Minibinder edits against a PAP2 family protein from Campylobacterales

Target, PAP2 family protein: MAMGGGHWIEKYGDVMQFLPLSLATYTLATQDYEGFKQLALGSALTLASTYAVKYSFVALSKHDEHLAQISQRPKNGSFDGFPSGHTSFAFVAAGFSHKRYGLKASLPFTLLASTVGASRIHAQRHTTAQVIAGAVLGYSLSYFSADEFDENLHLAFLMDNEKKLDQSYQNTYKLVFSYKF
Starting design, a 72-residue minibinder and the first template: SLEEEFIEKFNEVVDALENGESKDEIFAKAPEEEKELYKLLIIMAELVKGNPSKRAEMLEIIKEVFDELMSQ

Modelled complex:
């Protein structure tokens, strides 16, 4: 059992950044396959944008560390800290759930994602600015990659599939009757 | 405040894009110490340019994130 305060907080952030996976499970379990695709897109865009910005700061730091200063991590001093990757991925859950399922549904994800951000600051892995940048990036990319969930459209999709199955069953019985006569 | 400055710079970038400036021009004009912050702002501004409803939603997102993270 790890007893160091900074150590367990870092492990918390490492685990809890995967909040979007719980939403992915929920979208599949509820047959919200369009929601799953939108979540995957928002996650992919967030990761790609996070890496693109990080890489550009690392490259800049090799020419002029002063101009890359915003990306410098507090403790180890590396220039790959902007934006915070743990925070950007955790906040995908907040942005996606807000757009897809509404503000009330997003509140627990936003709260949990903010604790991931706080854990990075407390563990001295990121500055507040790096965490805020990650949060707005992940939230906004996932929010604008999704559409509102239309309960009526989803219900109509489920009913149409049930009707098609019922029609298939009736056709089978009709063929059986025809065969006997 | 840090939130007010972030919003001001975000709005500046959105206005520039809507006035026809390219991403490269906006980046080139950015203050030396802030050029890489403007890369982030450009990504966000591209999501909402030309759409006042999306712009309003983005401003609410920024405020919500700052409120949540700065209330620690």
């Amino acid at each position: 059992m790890a007893m160091g305060g900074g150590h367990w907080i870092e492990k918390y952030g490492d685990v809890m950044q995967f909040l979007p996976l719980s939403l992915a499970t929920y979208t599949l379990a509820t047959q919200d396959y369009e929601g799953f695709k939108q979540l995957a897109l928002g996650s992919a865009l967030t990761l790609a944008s996070t890496y693109a910005v990080k890489y550009s700061f690392v490259a800049l730091s090799k020419h002029d560390e002063h101009l890359a200063q915003i990306s410098q991590r507090p403790k180890n001093g590396s220039f790959d800290g902007f934006p915070s990757g743990h925070t950007s991925f955790a906040f995908v859950a907040a942005g996606f759930s807000h757009k897809r399922y509404g503000l009330k549904a997003s509140l627990p994800f936003t709260l949990l994602a903010s604790t991931v951000g706080a854990s990075r600051i407390h563990a001295q892995r990121h500055t507040t600015a790096q965490v805020i940048a990650g949060a707005v990036l992940g939230y906004s990319l996932s929010y604008f990659s999704a559409d509102e969930f239309d309960e009526n459209l989803h219900l109509a999709f489920l009913m149409d599939n049930e009707k098609k199955l019922d029609q298939s069953y009736q056709n089978t019985y009709k063929l059986v009757f025809s065969y006997k006569f | 405040s840090l939130e007010e400055e972030f919003i001001e710079k975000f709005n500046e970038v959105v206005d520039a894009l809507e006035n026809g400036e390219s991403k490269d021009e906006i980046f080139a004009k950015a203050p030396e110490e802030e050029k890489e912050l403007y890369k982030l702002l450009i990504i966000m501004a591209e999501l909402v340019k030309g759409n006042p409803s999306k712009r309003a939603e983005m401003l609410e997102i920024i405020k919500e994130v700052f409120d949540e993270l700065m209330s620690q």

Both the structures and the binding outcomes below are computed from predicted interfaces; nobody has measured any of them.

1. Mutant 1 carries two edits, E36F on helix 3 of the binder and E57R on helix 4. In the template, Glu36 sits against the target's Phe57 and Leu60, while Glu57 hydrogen-bonds to the target's Tyr143 and also rests on Tyr143 and Phe144. The modelled interaction gets much weaker, and the template stays as it is. The model finds no dependable placement for either new side chain, so there are no new contacts to read. Arg57 reverses the charge beside Tyr143, which may contribute, but the pair cannot be separated.

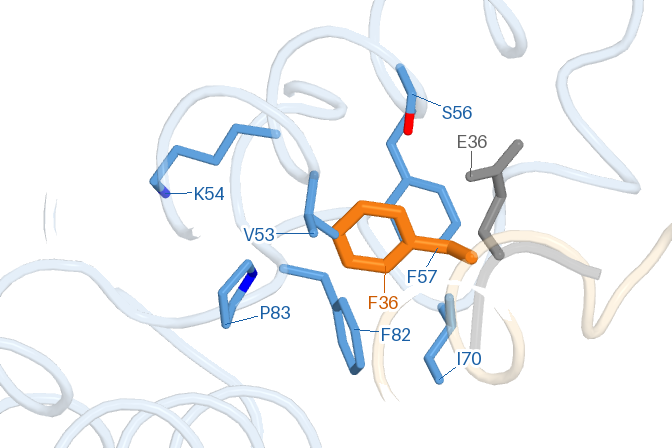
E36F, laid onto the earlier design's pose, with the old side chain in gray, the new one in orange and target residues including Phe57, Ile70 and Phe82 in blue. Only one of the repeated predictions is pictured each time, with dashes for its possible hydrogen bonds; only those that persist from model to model count as bonds in the text.

2. Mutant 2 combines L47A on helix 3 with F66L on helix 4. Leu47 lies against the target's Ser140, Leu141 and Phe144, and Phe66 against its Ile132. This mutant comes out far behind the template in the prediction and is not carried forward. The binder no longer has a trustworthy modelled position on the target. Both edits shorten or slim a greasy side chain, so lost hydrophobic surface is a possible reason, though neither edit can be blamed alone.

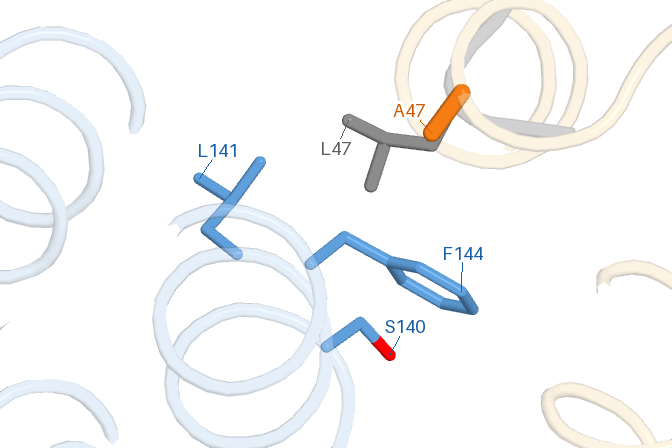
L47A, with the target's Ser140, Leu141 and Phe144.

3. Mutant 3 pairs E33V, in the loop before helix 3, with L69E near the end of helix 4. Glu33 only grazes the target's His66 and Leu67. Leu69 is more deeply engaged, lying against Phe91, Ser114, Val131 and Ile132. The prediction puts this mutant level with the template, which is kept. Val33 still grazes Leu67, and Glu69 reaches the same four residues as the leucine did. The largely preserved contacts fit the unchanged outcome, although a charged side chain among these mostly greasy neighbors might have been expected to cost something.

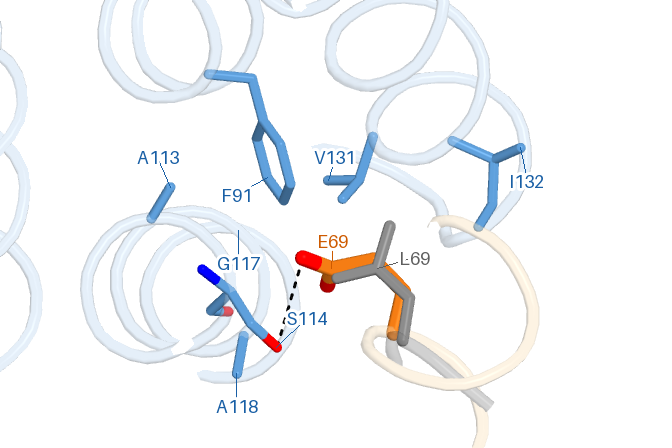
L69E, with target residues including Phe91, Ser114, Val131 and Ile132.

4. Mutant 4 has one edit, K54E, at the start of helix 4. Lys54 lies along the target's Phe144. Swapping it for glutamate makes the modelled interaction much weaker, so the template remains in place. No reliable pose is left to show where Glu54 would go. Glutamate is shorter than lysine and carries the opposite charge, which may suit this spot poorly, but a single contact with Phe144 does not really explain so large a drop.

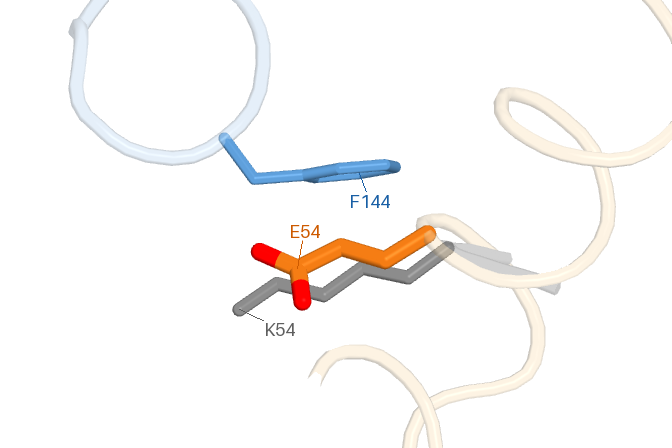
K54E, laid onto the earlier design's pose, beside the target's Phe144.

5. Mutant 5 carries M44L, in the middle of helix 3. Met44 touches the target at Val136. With leucine here, the mutant comes out ahead in the prediction and becomes the new template. Leu44 keeps the contact with Val136 and adds one with the neighboring Leu137. Both residues are greasy, so the likely gain is a better fit of leucine's compact, branched shape against this hydrophobic stretch.

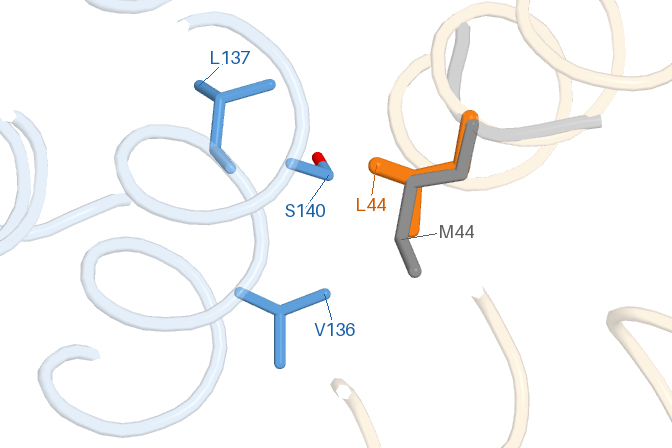
M44L, with the target's Val136, Leu137 and Ser140.

6. Mutant 6 has L2M on helix 1 and L69I on helix 4. Leu2 makes only a marginal contact with the target's Ile132, whereas Leu69 rests on Phe91, Ser114, Val131 and Ile132. The modelled interaction gets stronger, and both edits enter the template. Met2 now brushes Ala129 instead, and Ile69 holds all four of the leucine's contacts. Elsewhere, the binder's Ile62 gains a contact with Val136, and Gln72 a hydrogen bond to Ser114. These additions may account for the gain, but which edit brings them is unknown.

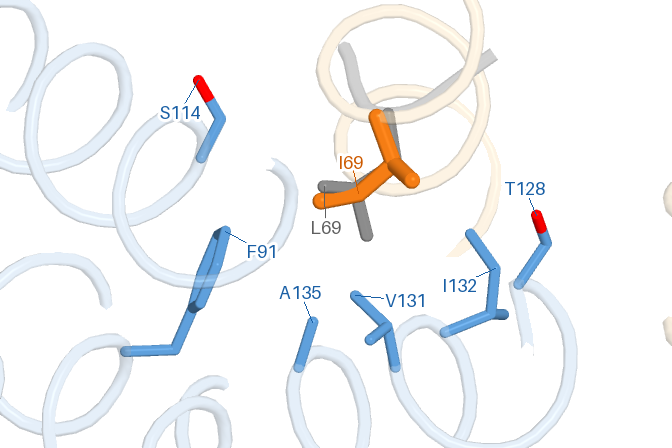
L69I, with target residues including Phe91, Ser114, Val131 and Ile132.

7. Mutant 7 tests L40K on helix 3. Leu40 sits among the target's Phe82, Ala133 and Leu137, an entirely hydrophobic set of neighbors. The mutant falls far behind in the prediction, and the template is unchanged. Lys40 has no confidently modelled place at the interface. The probable reason is polarity: a positive charge is costly to bury among greasy side chains that offer it no partner.

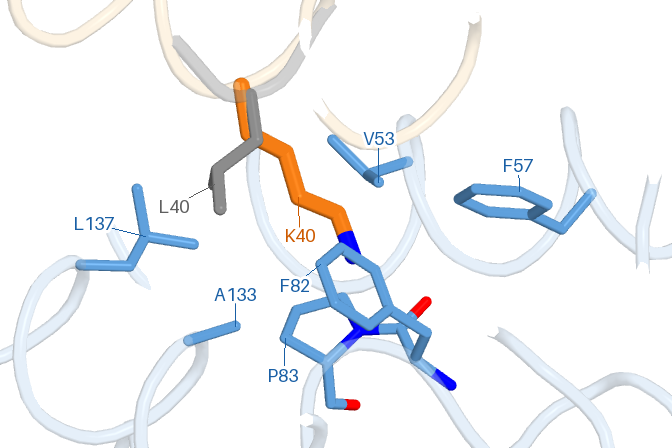
L40K, laid onto the earlier design's pose, with target residues including Phe82, Ala133 and Leu137.

8. Mutant 8 returns to position 69 with I69P. The template's Ile69 rests on the target's Phe91, Ser114, Val131 and Ile132. In the prediction the two designs are about equal, and the template is retained. Pro69 keeps only a light touch on Ser114. Ile62 loses Val136, and Gln72 loses both its hydrogen bond to Ser114 and its contact with Ala118. In return, the binder's Phe6 reaches Val136, Glu57 forms a salt bridge with Lys99, and Glu68 settles on Ser114. The new contacts may offset the lost ones.

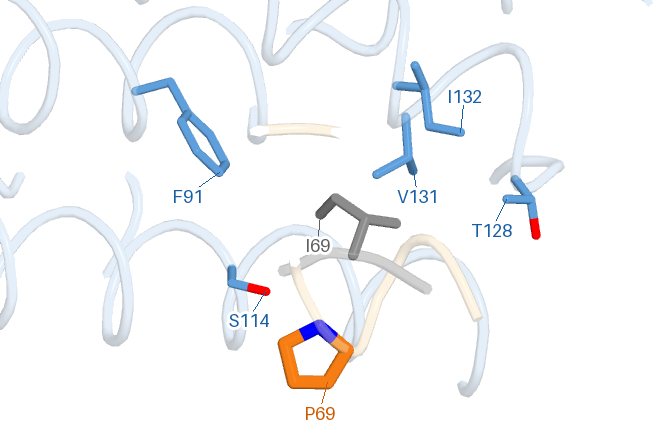
I69P, with target residues including Phe91, Ser114, Val131 and Ile132.

9. Mutant 9 carries F66Y on helix 4. Phe66 lies against the target's Ile132. The edit leaves the predicted interaction essentially where it was, so the template does not change. Tyr66 still covers Ile132, and the binder's Met2 picks up a contact with Thr128. Tyrosine keeps the aromatic ring and adds only a hydroxyl, which probably explains why so little moves.

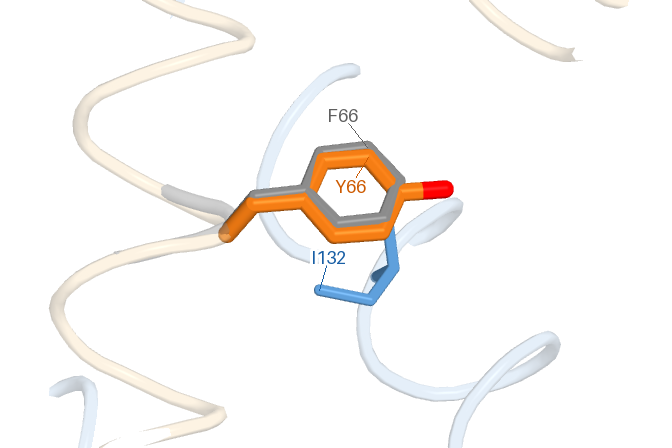
F66Y, with the target's Ile132.

10. Mutant 10 changes a nearby helix 4 residue with I62M. Ile62 touches the target's Val136. The prediction shows no real difference, and the template stands. Met62 maintains the same contact, while Glu33 in the binder's loop gains a hydrogen bond to the target's His66. One flexible greasy side chain replaces another of similar size, a mild change that fits the level result. The extra hydrogen bond brings no visible predicted benefit.

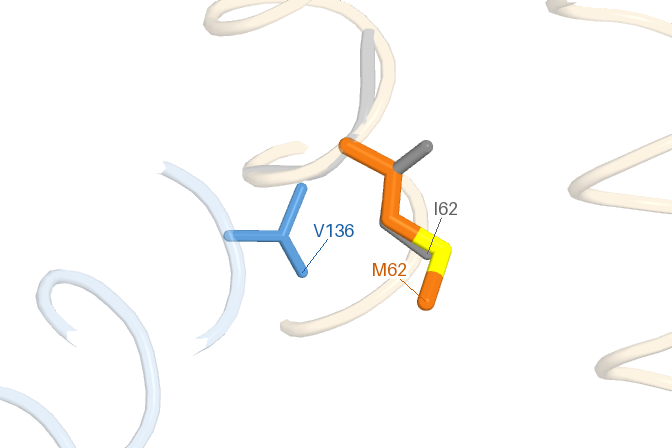
I62M, with the target's Val136.

11. Mutant 11 has L47I on helix 3. Leu47 contacts the target's Ser140, Leu141 and Phe144. Modelled binding is again about the same, and the leucine stays in the template. Ile47 holds on to Leu141 and Phe144 but drops Ser140. Leucine and isoleucine are equally large and similarly greasy, so keeping the two hydrophobic partners is probably enough here.

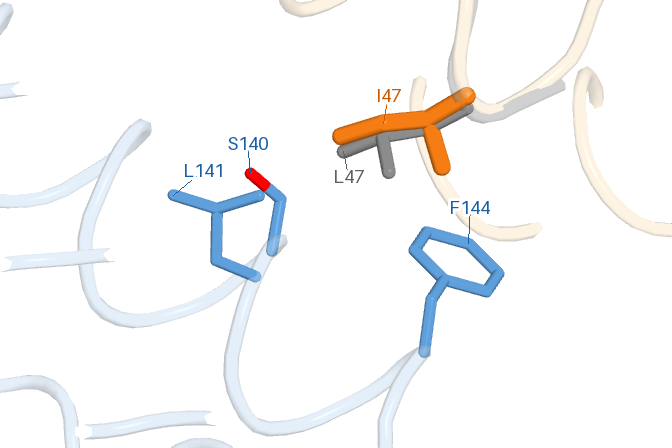
L47I, with the target's Ser140, Leu141 and Phe144.

12. Mutant 12 places arginine on helix 3 with L44R. The template's Leu44 rests on the target's Val136 and Leu137. Here the modelled interaction becomes much weaker, and the template is kept. The model offers no credible pose for Arg44. A long, charged side chain is a poor match for two hydrophobic partners, which is the likeliest reason.

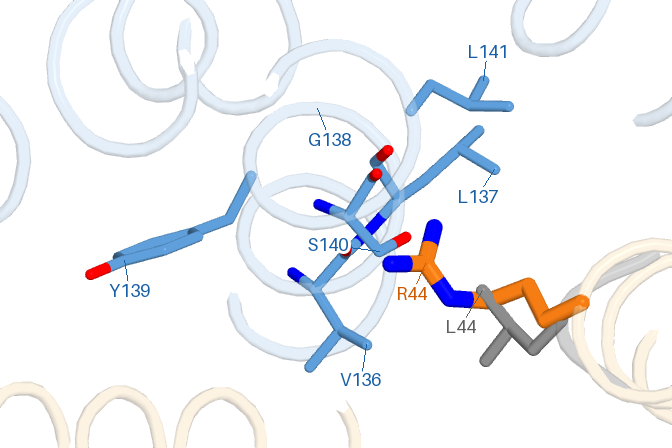
L44R, laid onto the earlier design's pose, with target residues including Val136, Leu137 and Leu141.

13. Mutant 13 carries F66S on helix 4. As before, Phe66 lies against the target's Ile132. The mutant and the template are predicted to bind about equally well, so nothing is carried forward. Ser66 remains in contact with Ile132 despite its small size. Around it, Lys39 gains a hydrogen bond to Ser56 and Val65 gains contacts with Phe91 and Tyr139, while Glu68 loses Thr110. These gains may make up for the missing ring.

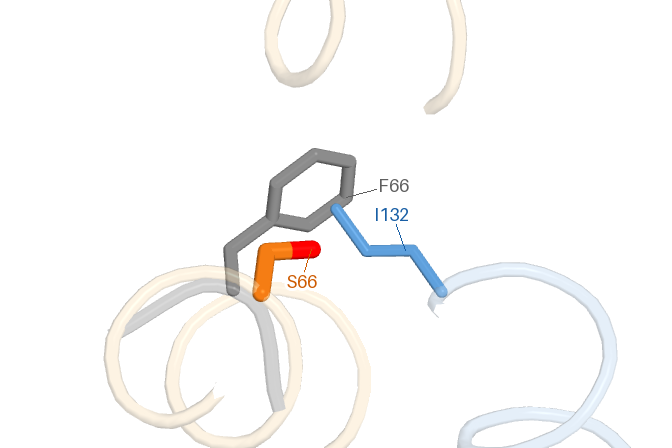
F66S, with the target's Ile132.

14. Mutant 14 has E33G in the loop before helix 3. Glu33 has only faint contact with the target's His66 and Leu67. The mutant comes out ahead in the prediction and becomes the template. Gly33 itself does little, grazing His66 and Ile70. Nearby, however, the side chain of Glu36 gains a hydrogen bond to the backbone of the target's Gln69, and Glu64 now rests on Tyr139, though Ile62 loses Val136. Removing a bulky, charged side chain from the loop may let Glu36 settle better.

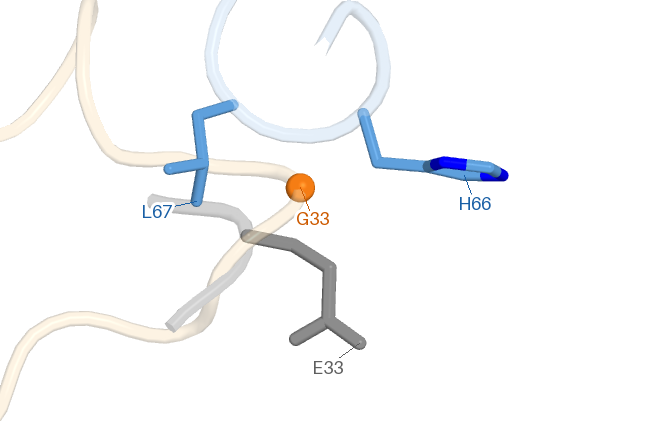
E33G, with the target's His66 and Leu67.

15. Mutant 15 trims a helix 4 side chain with V65A. Val65 lies against the target's Ala135 and Val136. The modelled interaction gets weaker, and the template is left alone. Ala65 only skims the same two residues, and Glu36 loses its hydrogen bonds to the backbone of Gln69 and Ile70. New contacts from Ile61 to Ser140, Ile62 to Val136 and Met70 to Ile132 do not rescue the prediction. Alanine's smaller greasy surface is the probable cause.

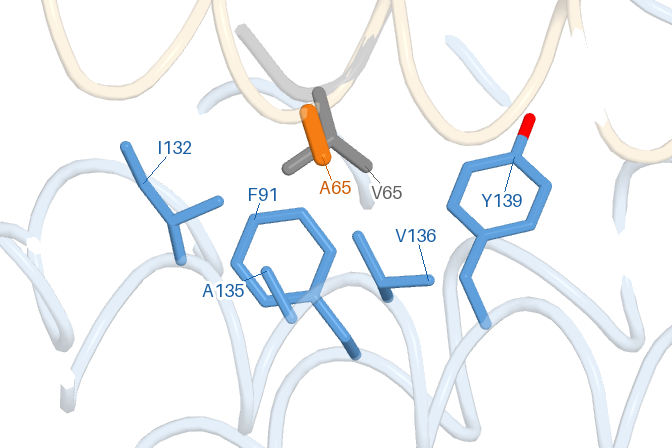
V65A, with target residues including Ala135, Val136 and Tyr139.

16. Mutant 16 joins V48M on helix 3 with E68K on helix 4. Val48 rests on the target's Phe144, and Glu68 on its Thr110. The pair comes out behind the template in the prediction and is dropped. Met48 finds no steady partner, while Lys68 still reaches Thr110. Glu36 loses its hydrogen bond to Ser71, and Glu64 loses both its hydrogen bond to and its packing against Tyr139. Met2 gains Thr128, Ile62 gains Val136 and Val65 gains Phe91. The lost polar contacts may outweigh these, but the edits cannot be told apart.

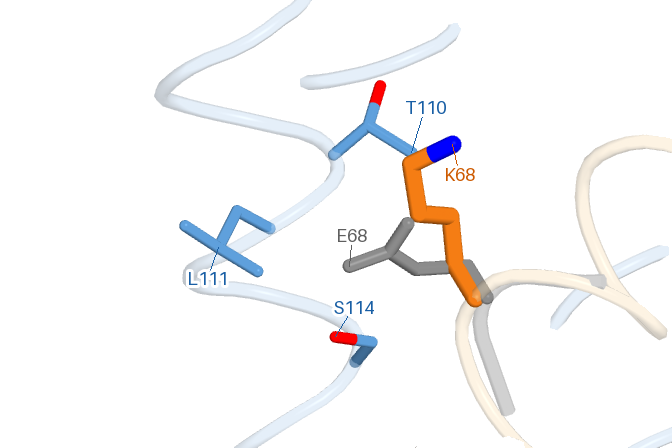
E68K, with the target's Thr110, Leu111 and Ser114.

17. Mutant 17 tests F66L by itself. Phe66 touches the target's Ile132. The modelled interaction gets much weaker, and the phenylalanine stays. Leu66 keeps Ile132, and Val65 even gains Tyr139, but Lys35 loses Phe57 and Glu36 loses its hydrogen bonds to the backbone of Gln69 and Ile70. The local contact does not explain the drop, and neither does size or greasiness, since the smaller, polar serine held level here. The result does suggest that F66L could account for much of the loss in mutant 2.

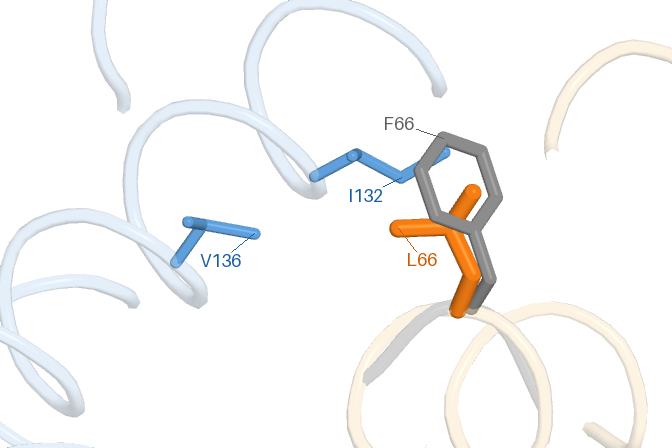
F66L, with the target's Ile132 and Val136.

18. Mutant 18 combines E57N and E64P, both on helix 4. Glu57 hydrogen-bonds to the target's Tyr143 and lies against Tyr143 and Phe144, while Glu64 hydrogen-bonds to and rests on Tyr139. The mutant ends up far behind in the prediction, so the template is again unchanged. Neither Asn57 nor Pro64 has a dependable modelled position. Proline tends to break a helix when placed well inside it, which is a likely contributor, but the share owed to each edit is unknown.

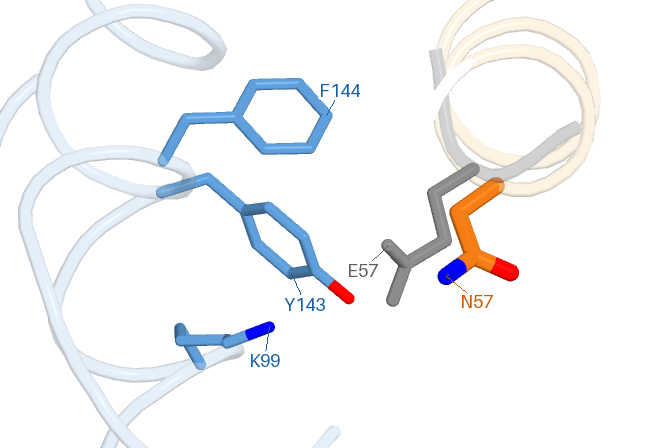
E57N, laid onto the earlier design's pose, with the target's Lys99, Tyr143 and Phe144.

The best design overall is the template set by mutant 14, which carries L2M, E33G, M44L and L69I. It is predicted to bind far better than the starting design.

Best design: SMEEEFIEKFNEVVDALENGESKDEIFAKAPEGEKELYKLLIILAELVKGNPSKRAEMLEIIKEVFDEIMSQ

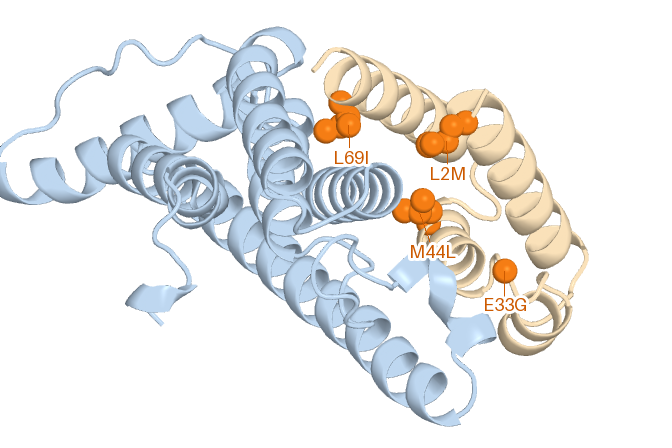
The whole complex, with the target in pale blue, the binder in pale orange and the side chains that differ from the start as orange spheres.

What this target wants from a binder

The predictions favor a greasy face on helix 3. Position 40 meets Phe82, Ala133 and Leu137, and position 44 meets Val136; leucine serves well at both, and a positive charge at either is predicted to be very costly. Position 47 accepts leucine or isoleucine against Leu141 and Phe144. Alanine there was tried only alongside F66L, so its own effect is open.

On helix 4, position 65 needs more bulk than alanine to cover Ala135 and Val136. Met58 and Ile61 add hydrophobic contacts around Phe144, though neither was varied. Lysine is favored over glutamate at position 54. Position 66 follows no simple rule: phenylalanine, tyrosine and serine are predicted to do about equally well, but leucine does far worse. Position 69 is forgiving, with isoleucine and proline level, and glutamate also tolerated when paired with E33V.

Acids belong where the target offers partners. Glu36 bonds to the Gln69 to Ser71 stretch, Glu57 to Tyr143 and Glu64 to Tyr139. Their replacements were tested only in pairs, so keeping them is a sensible default rather than a proven need. A small glycine at position 33 is favored next to Glu36. One weakness remains untested: the binder's Glu32 sits near the target's Asp64, where like charges should repel, so a neutral or positive residue there would be a reasonable next edit.